# Editing an antibody against a Runella TPR protein

A lysine sits on a helix of our target, with a glutamate nearby and a glycine on the loop just before it. It belongs to a tetratricopeptide TPR_1 repeat-containing protein from Runella slithyformis, and the binder facing it is an antibody Fv. Every structure here is a computed model and every binding outcome a prediction, with nothing measured.

Target sequence: MNSGQYVKAIESYLKAIKFKHDFHEAYYNMGVAYANLGQYENAIKSCQNAIDIKSDYHEAYNNMGVSYANLGQKGQALQCYLKSQALGGDAYNLACWYAVEGQKTEALRWLRQALDKQQISLTHLAQDADWDGLREDAEFKALVANY

Starting antibody: VH: QVQLQQSDAELVKPGASVKISCKASGYTFTSLEMHWVKQKPEQGLEWIGYIRPYNGITKYNEKFKGKATLTADKSSSTAYMQLNSLTSEDSAVYFCKMGSTKYWGQGTTLTVSS VL: DIVMTQSQKFMSTSLGNRVSVTCKASQNVDNFLAWFQQKPGQSPKTLIYSATNRFSGVPDRFTGSGSGTDFTLTINNVQSEDLAEYFCQQYYNVPMTFGGGTKLEIK

Backbone model:
Amino acid sequence: MNSGQYVKAIESYLKAIKFKHDFHEAYYNMGVAYANLGQYENAIKSCQNAIDIKSDYHEAYNNMGVSYANLGQKGQALQCYLKSQALGGDAYNLACWYAVEGQKTEALRWLRQALDKQQISLTHLAQDADWDGLREDAEFKALVANY
Amino acid sequence: QVQLQQSDAELVKPGASVKISCKASGYTFTSLEMHWVKQKPEQGLEWIGYIRPYNGITKYNEKFKGKATLTADKSSSTAYMQLNSLTSEDSAVYFCKMGSTKYWGQGTTLTVSS
Amino acid sequence: DIVMTQSQKFMSTSLGNRVSVTCKASQNVDNFLAWFQQKPGQSPKTLIYSATNRFSGVPDRFTGSGSGTDFTLTINNVQSEDLAEYFCQQYYNVPMTFGGGTKLEIK
């Protein structure tokens, strides 16, 4: 979807919200569209609106975390990822956050959970640059070898 | 072991530009942000910004936008900071730093003297 | 910007004593706080990250505590090599900011 398609999608979601005020999926999808446009502050506001309607909306927390990370707000990103995981969301972005910050023990703990729950494929993990610093680490290799 | 080796001290005239290098070894250069920090005795430590070497994404302290330009060369595992339009206020020790909190380079002293 | 305040600019102590360096954030930074040690003529070295976690190779006489806005670095059994300046840093939000530093002297 190109930039023009995201703008049109946002216009459609705004219309949908006029007719159904508690349409948390529309707010969430609008947040995704804003994030794809690089409008991360608007993405966060949209995700927060979705969460205000559906407080256990782990997908909205996860995307809000991605938007905070793109703004350089490392602490708020982590809190969103932790909340998403606690609500039943996948642990992969949480693991990546710790890997990028060089916190190996927590990174591997959450990566194990993501692999156990099939939230990430070994093919995707092998290609994700977030893990480049750990690829030759003995504990990382041992973990991945079990899957 | 992790090492961040910075380029030598610089003595330059006002209005010039300088490019400080930070060569990384002992870890995968592309996996962590490279941060830059300015230290003046009276003003302490100031965060300049960071670069993600994998994709070149940068974040800057607003105070240093237009003053500093951060780049990275993946093939040489080297990060660079260019400082433009130098004044005496730019005289300081500049550090590169691996990630938000990990290892520091040895520092590069910049003296801007007329 | 998040202002980090180290209210004590200078501290003096004797070998073997316990000292505490404090750092206060102008707003909540959760546990996104690091402590650095800078000895005279050297670059800073990381002591503590995530408010309480010792960095690799740091002696266990250095401990970090606190969360939110109030943080403490405690040095137990102070040694002569602990002569340094100590800085806190928040990395919760950009711009990342540092405390003004606390210089520790050993009598």

Numbering runs sequentially along each chain. That lysine is target K74, and it starts out in a salt bridge with heavy-chain E33. The starting antibody is our first running best.

## 1. Heavy-chain L32->R

The heavy-chain L32->R mutant is predicted to bind worse. The original CDR-H1 leucine only grazes target A99, V100, E101 and G102. Arginine might seem a partner for that glutamate, but the mutant cannot be placed reliably, so a charge may be unwelcome beside this largely nonpolar patch.

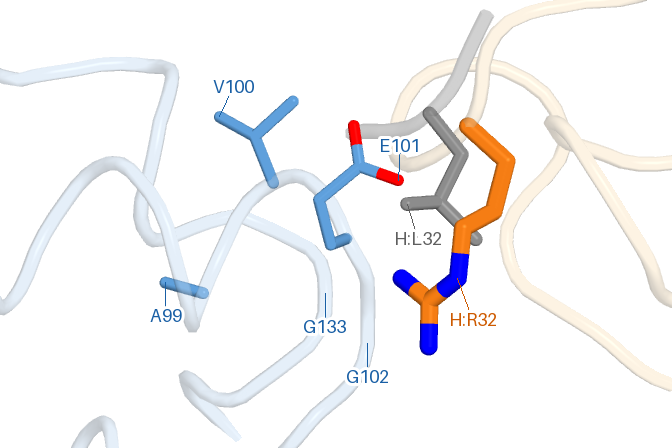
Heavy-chain L32->R near target A99, V100, E101, G102 and G133, with the old side chain gray, the new one orange and target residues blue. These views use one predicted model apiece and draw its polar contacts as dashes; the description keeps to bonds found in a majority of the models.

## 2. Light-chain Y91->R

With light-chain Y91->R, the modelled complex is less tight than the running best. The tyrosine, in CDR-L3, just brushes target K74. The mutant's position is uncertain, but putting a positive charge beside a lysine is a plausible problem, as is giving up the ring.

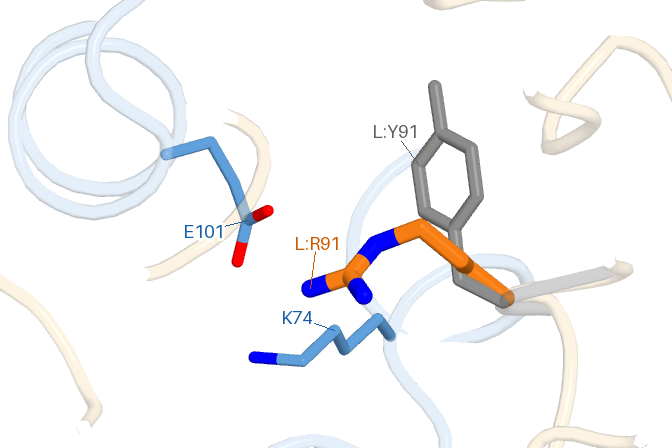
Light-chain Y91->R laid onto the earlier pose, with target K74 and E101.

## 3. Heavy-chain R52->D

Heavy-chain R52->D lowers predicted affinity. This CDR-H2 arginine lies close to the like charge of target K74, so reversing it looks attractive on paper. Yet no dependable arrangement emerges. Aspartate is much shorter, and it may crowd negative charge next to heavy-chain E33.

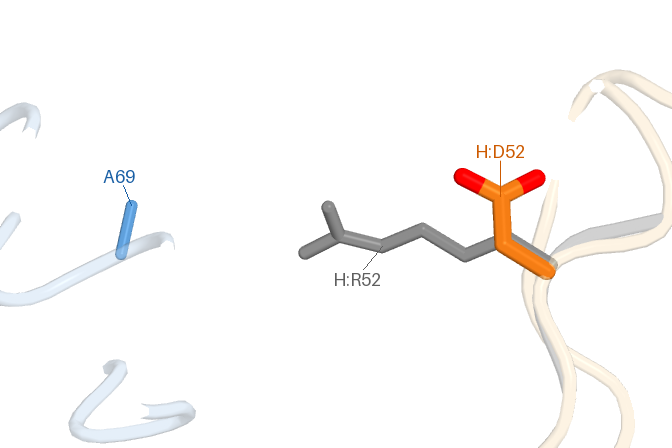
Heavy-chain R52->D laid onto the earlier pose, with target A69.

## 4. Heavy-chain S100->P

Taken alone, heavy-chain S100->P is expected to bind less tightly than the running best. The CDR-H3 serine hydrogen-bonds to target E101. Proline has no donor to offer and constrains the backbone, either of which could explain why the model finds no convincing fit.

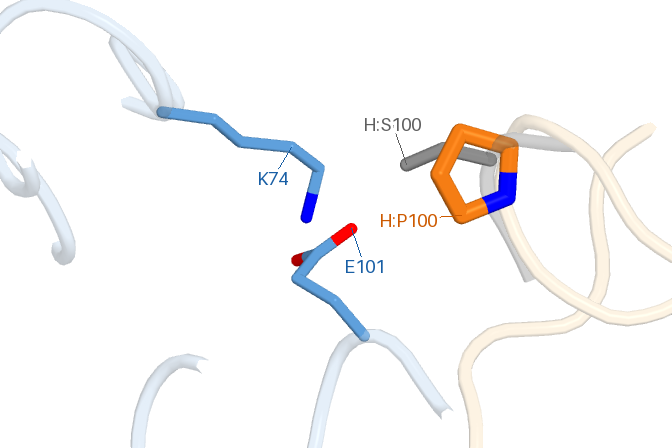
Heavy-chain S100->P with target K74 and E101.

## 5. Heavy-chain Y54->L

Here's the deal with heavy-chain Y54->L: the prediction is weaker binding. The CDR-H2 tyrosine rests against target A129, and with leucine the complex is poorly defined. Both can make nonpolar contact, so the shorter, branched shape may be the trouble.

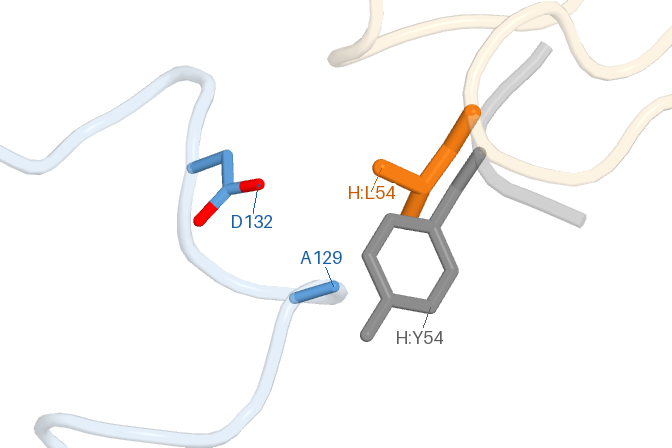
Heavy-chain Y54->L with target A129 and D132.

## 6. Light-chain F32->L

For light-chain F32->L, the interface is predicted to bind far better. The CDR-L1 phenylalanine lies against target G75, L78 and W97. Leucine keeps only the W97 contact, while light-chain Y92 gains a hydrogen bond to target Q79. A smaller hydrophobic group may let the neighboring loops settle more comfortably. This mutant becomes the running best.

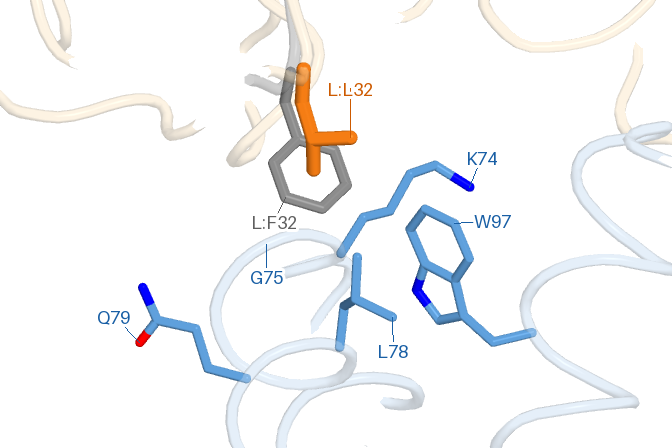
Light-chain F32->L with target K74, G75, L78, Q79 and W97.

## 7. Light-chain L32->D

With light-chain L32->D, the computed complex is far less tight than the running best. Leucine sits against target W97, whereas the aspartate mutant has no trustworthy placement. The two are similar in size, which points to chemistry: covering a tryptophan with a charged group likely costs water contacts and returns little. Leucine stays.

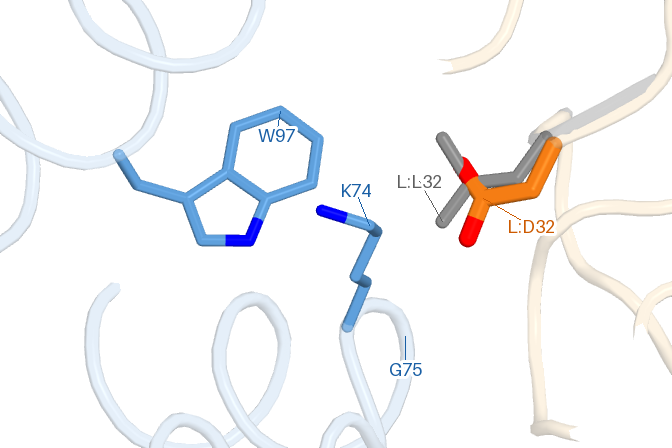
Light-chain L32->D laid onto the earlier pose, with target K74, G75 and W97.

## 8. Heavy-chain S100->R

Heavy-chain S100->R sharply reduces predicted affinity. Arginine could in principle turn serine's hydrogen bond with target E101 into a salt bridge, but the model fails to settle on a complex. The long side chain may not fit, and it brings positive charge toward target K74.

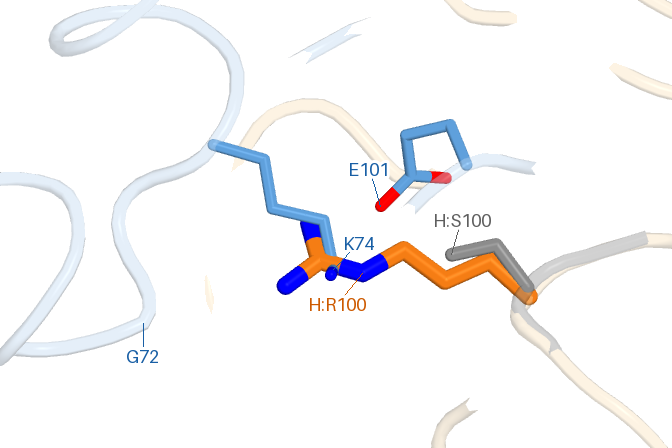
Heavy-chain S100->R laid onto the earlier pose, with target G72, K74 and E101.

## 9. Light-chain Y91->I

On its own, light-chain Y91->I is expected to bind less tightly than the running best. Tyrosine skims target K74, E101 and Q103, and isoleucine only the first two. Elsewhere things look better: heavy-chain R52 trades its closeness to target K74 for a salt bridge with target D130, and light-chain L32 reaches target L78.

These contacts don't explain the drop. Since arginine also fares worse here, the ring may help support the binding loops.

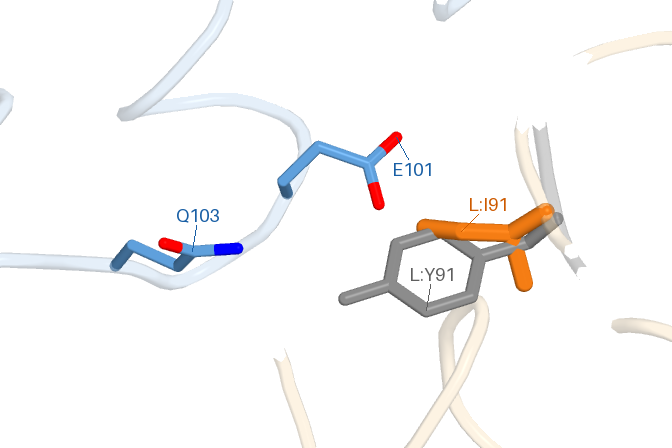
Light-chain Y91->I with target E101 and Q103.

## 10. Light-chain N93->H

The story with light-chain N93->H is about the same predicted binding. In CDR-L3, histidine reproduces asparagine's hydrogen bond and packing with target Q73, as befits another polar side chain. Heavy-chain R52 again leaves target K74 for D130, and light-chain V94 gains a backbone hydrogen bond with target G72. None of it adds up to a gain, so asparagine stays.

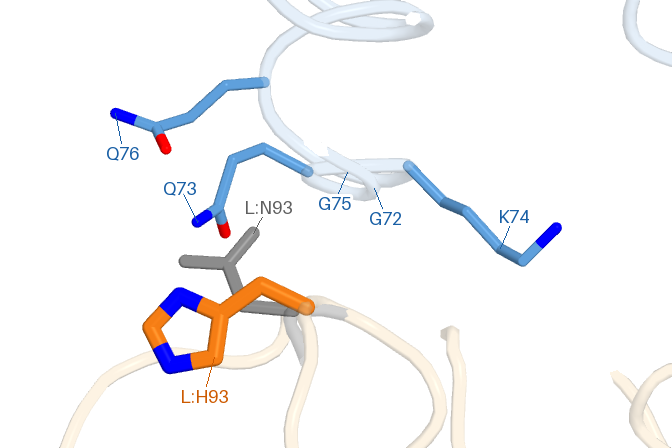
Light-chain N93->H with target G72, Q73, K74, G75 and Q76.

## 11. Heavy-chain T28->R

The heavy-chain T28->R mutant is predicted to bind far worse. Threonine, in CDR-H1, touches target D132. Arginine keeps that contact, hydrogen-bonds to the same residue's backbone and reaches target G133. Heavy-chain S31 also meets target G133, and heavy-chain Y54 gains a hydrogen bond to target D130.

Only the contact between light-chain Y49 and target Q103 is lost, which hardly explains so large a fall. Perhaps the bulk shifts how the antibody sits.

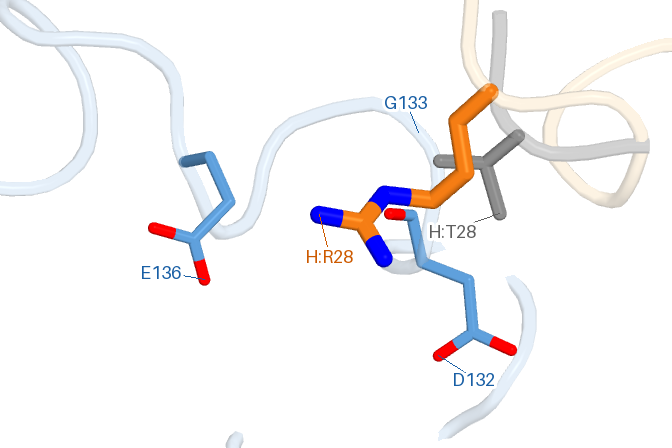
Heavy-chain T28->R with target D132, G133 and E136.

## 12. Light-chain Y92->F

With light-chain Y92->F, the modelled complex is about as tight as the running best. Both CDR-L3 residues make backbone hydrogen bonds with target K74 and G75 and lie against target G75 and Q76. Removing the hydroxyl turns the hydrogen bond to target Q79 into simple packing. That bond therefore seems dispensable, and is unlikely to explain mutant 6 by itself. Tyrosine stays.

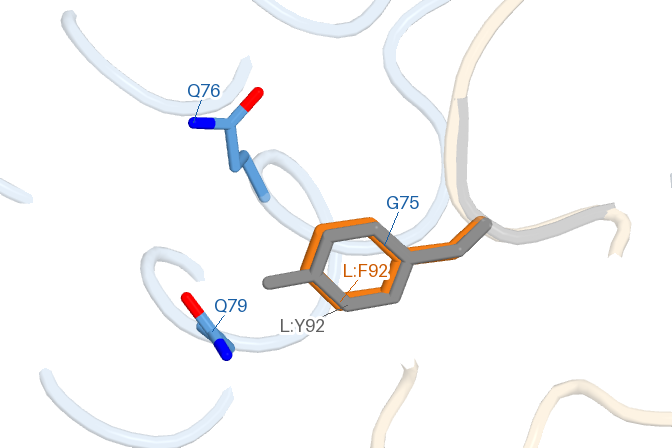
Light-chain Y92->F with target G75, Q76 and Q79.

## 13. Heavy-chain S100->Y

Heavy-chain S100->Y cuts predicted affinity steeply. Tyrosine has a hydroxyl, like the serine that bonds to target E101, but holds it much farther out, and the mutant cannot be positioned with any certainty. Together with proline and arginine, this suggests the spot needs a donor that is also small.

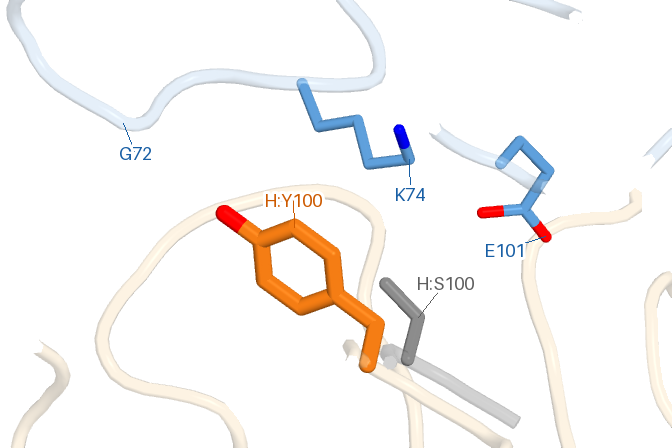
Heavy-chain S100->Y with target G72, K74 and E101.

## 14. Heavy-chain T28->G and S31->G, light-chain N93->G

Taken together, heavy-chain T28->G, heavy-chain S31->G and light-chain N93->G are expected to bind more tightly than the running best. Heavy-chain G28 gives up threonine's packing on target D132 and only grazes D132 and G133. Heavy-chain G31 keeps serine's faint contacts with target V100, D132 and G133, adding A129 and D130. Light-chain G93 loses the hydrogen bond to target Q73 and just skirts G72, Q73 and K74.

Meanwhile, heavy-chain Y27 meets target G133, and heavy-chain R52 leaves target K74 to touch V100 and pair with D130. Glycine's small size and flexibility may let the loops sit closer, but no single edit can take the credit. Nor can the salt bridge, which mutants 9 and 10 also have. All three edits carry forward.

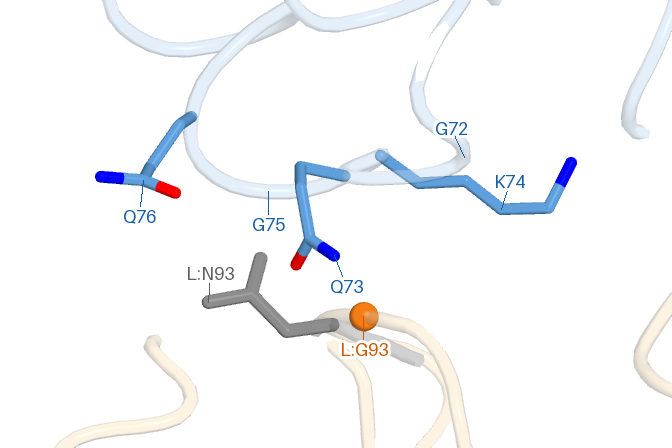
Light-chain N93->G with target G72, Q73, K74, G75 and Q76.

## 15. Heavy-chain L32->Y

Here's how heavy-chain L32->Y comes out: it is predicted to bind better. Leucine by now rests on target V100, and tyrosine extends that coverage to G102 and G133. Glycines leave the target's backbone exposed, which plausibly suits a flat, neutral ring better than the arginine tried earlier.

The gain survives some losses: heavy-chain Y27 leaves target G133, heavy-chain R52 leaves target V100, and heavy-chain K102 drops its hydrogen bond to the target G102 backbone. Tyrosine joins the running best.

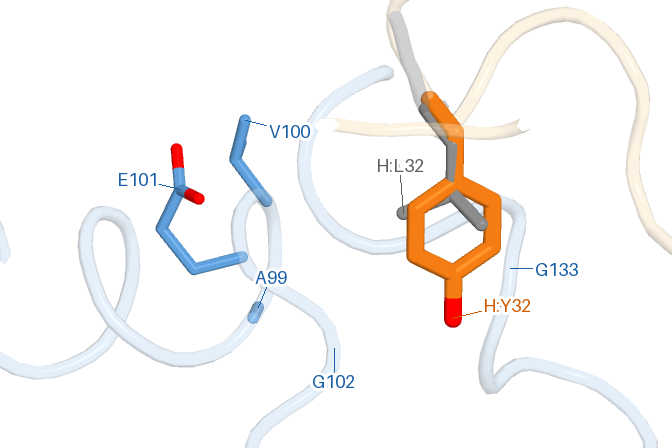
Heavy-chain L32->Y with target A99, V100, E101, G102 and G133.

## 16. Light-chain M96->F

For light-chain M96->F, predicted binding is essentially unchanged. Both side chains at this CDR-L3 position lean on target K74, whose long hydrocarbon stem can presumably accept either. Light-chain V94 loses a backbone hydrogen bond to target Q73 with no evident net cost. Methionine stays.

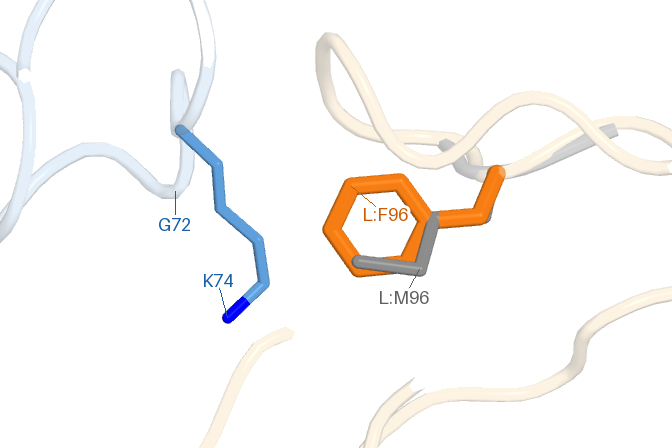
Light-chain M96->F with target G72 and K74.

## 17. Heavy-chain Y54->M

With heavy-chain Y54->M, the computed complex is about as tight as the running best. Methionine takes over tyrosine's contact with target A129, so a ring is not essential. Its flexible length may reach where leucine could not, though leucine was tried in an earlier design. Tyrosine stays.

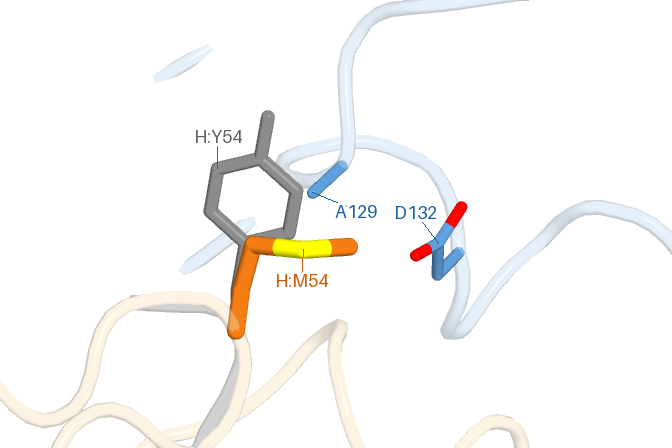
Heavy-chain Y54->M with target A129 and D132.

## What this target wants

The overall best is mutant 15, carrying heavy-chain T28->G, S31->G and L32->Y with light-chain F32->L and N93->G. It is predicted to bind far better than the start, with a confidently modelled interface.

Final antibody: VH: QVQLQQSDAELVKPGASVKISCKASGYGFTGYEMHWVKQKPEQGLEWIGYIRPYNGITKYNEKFKGKATLTADKSSSTAYMQLNSLTSEDSAVYFCKMGSTKYWGQGTTLTVSS VL: DIVMTQSQKFMSTSLGNRVSVTCKASQNVDNLLAWFQQKPGQSPKTLIYSATNRFSGVPDRFTGSGSGTDFTLTINNVQSEDLAEYFCQQYYGVPMTFGGGTKLEIK

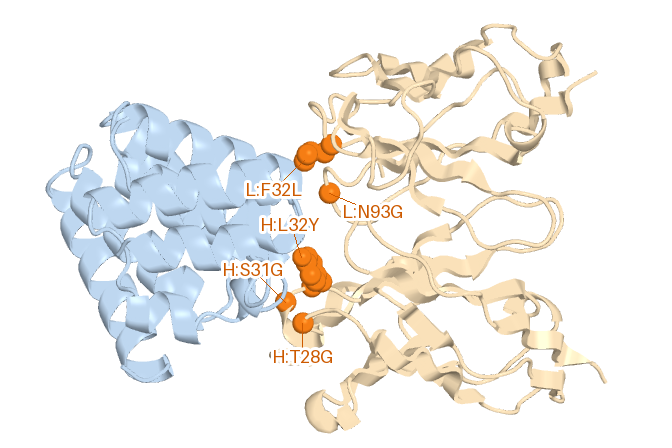
The whole final complex, with the target pale blue, the binder pale orange and side chains that differ from the start as orange spheres.

The predictions favor uncharged side chains matched in size to each patch: leucine at light-chain 32 against target W97, and tyrosine at heavy-chain 32 across target V100, G102 and G133. They accept tyrosine or methionine at heavy-chain 54, methionine or phenylalanine at light-chain 96, and tyrosine or phenylalanine at light-chain 92. Glycines at heavy-chain 28 and 31 and light-chain 93 are favored as a set.

The modelled polar anchors are heavy-chain S100 with target E101, where a small donor seems necessary, and the salt bridges from heavy-chain E33 and R52 to target K74 and D130. Light-chain Y92 and V94 hold the target backbone from G72 to G75. Heavy-chain T30 and K59 and light-chain D30 and S50 add hydrogen bonds, though these four and heavy-chain E33 were never edited.

The predictions argue against replacing heavy-chain S100 or light-chain Y91, reversing the charge of heavy-chain R52, or using leucine at heavy-chain 54. Above all, they discourage adding charge just because an opposite charge is nearby: every arginine or aspartate introduced here is predicted to weaken binding.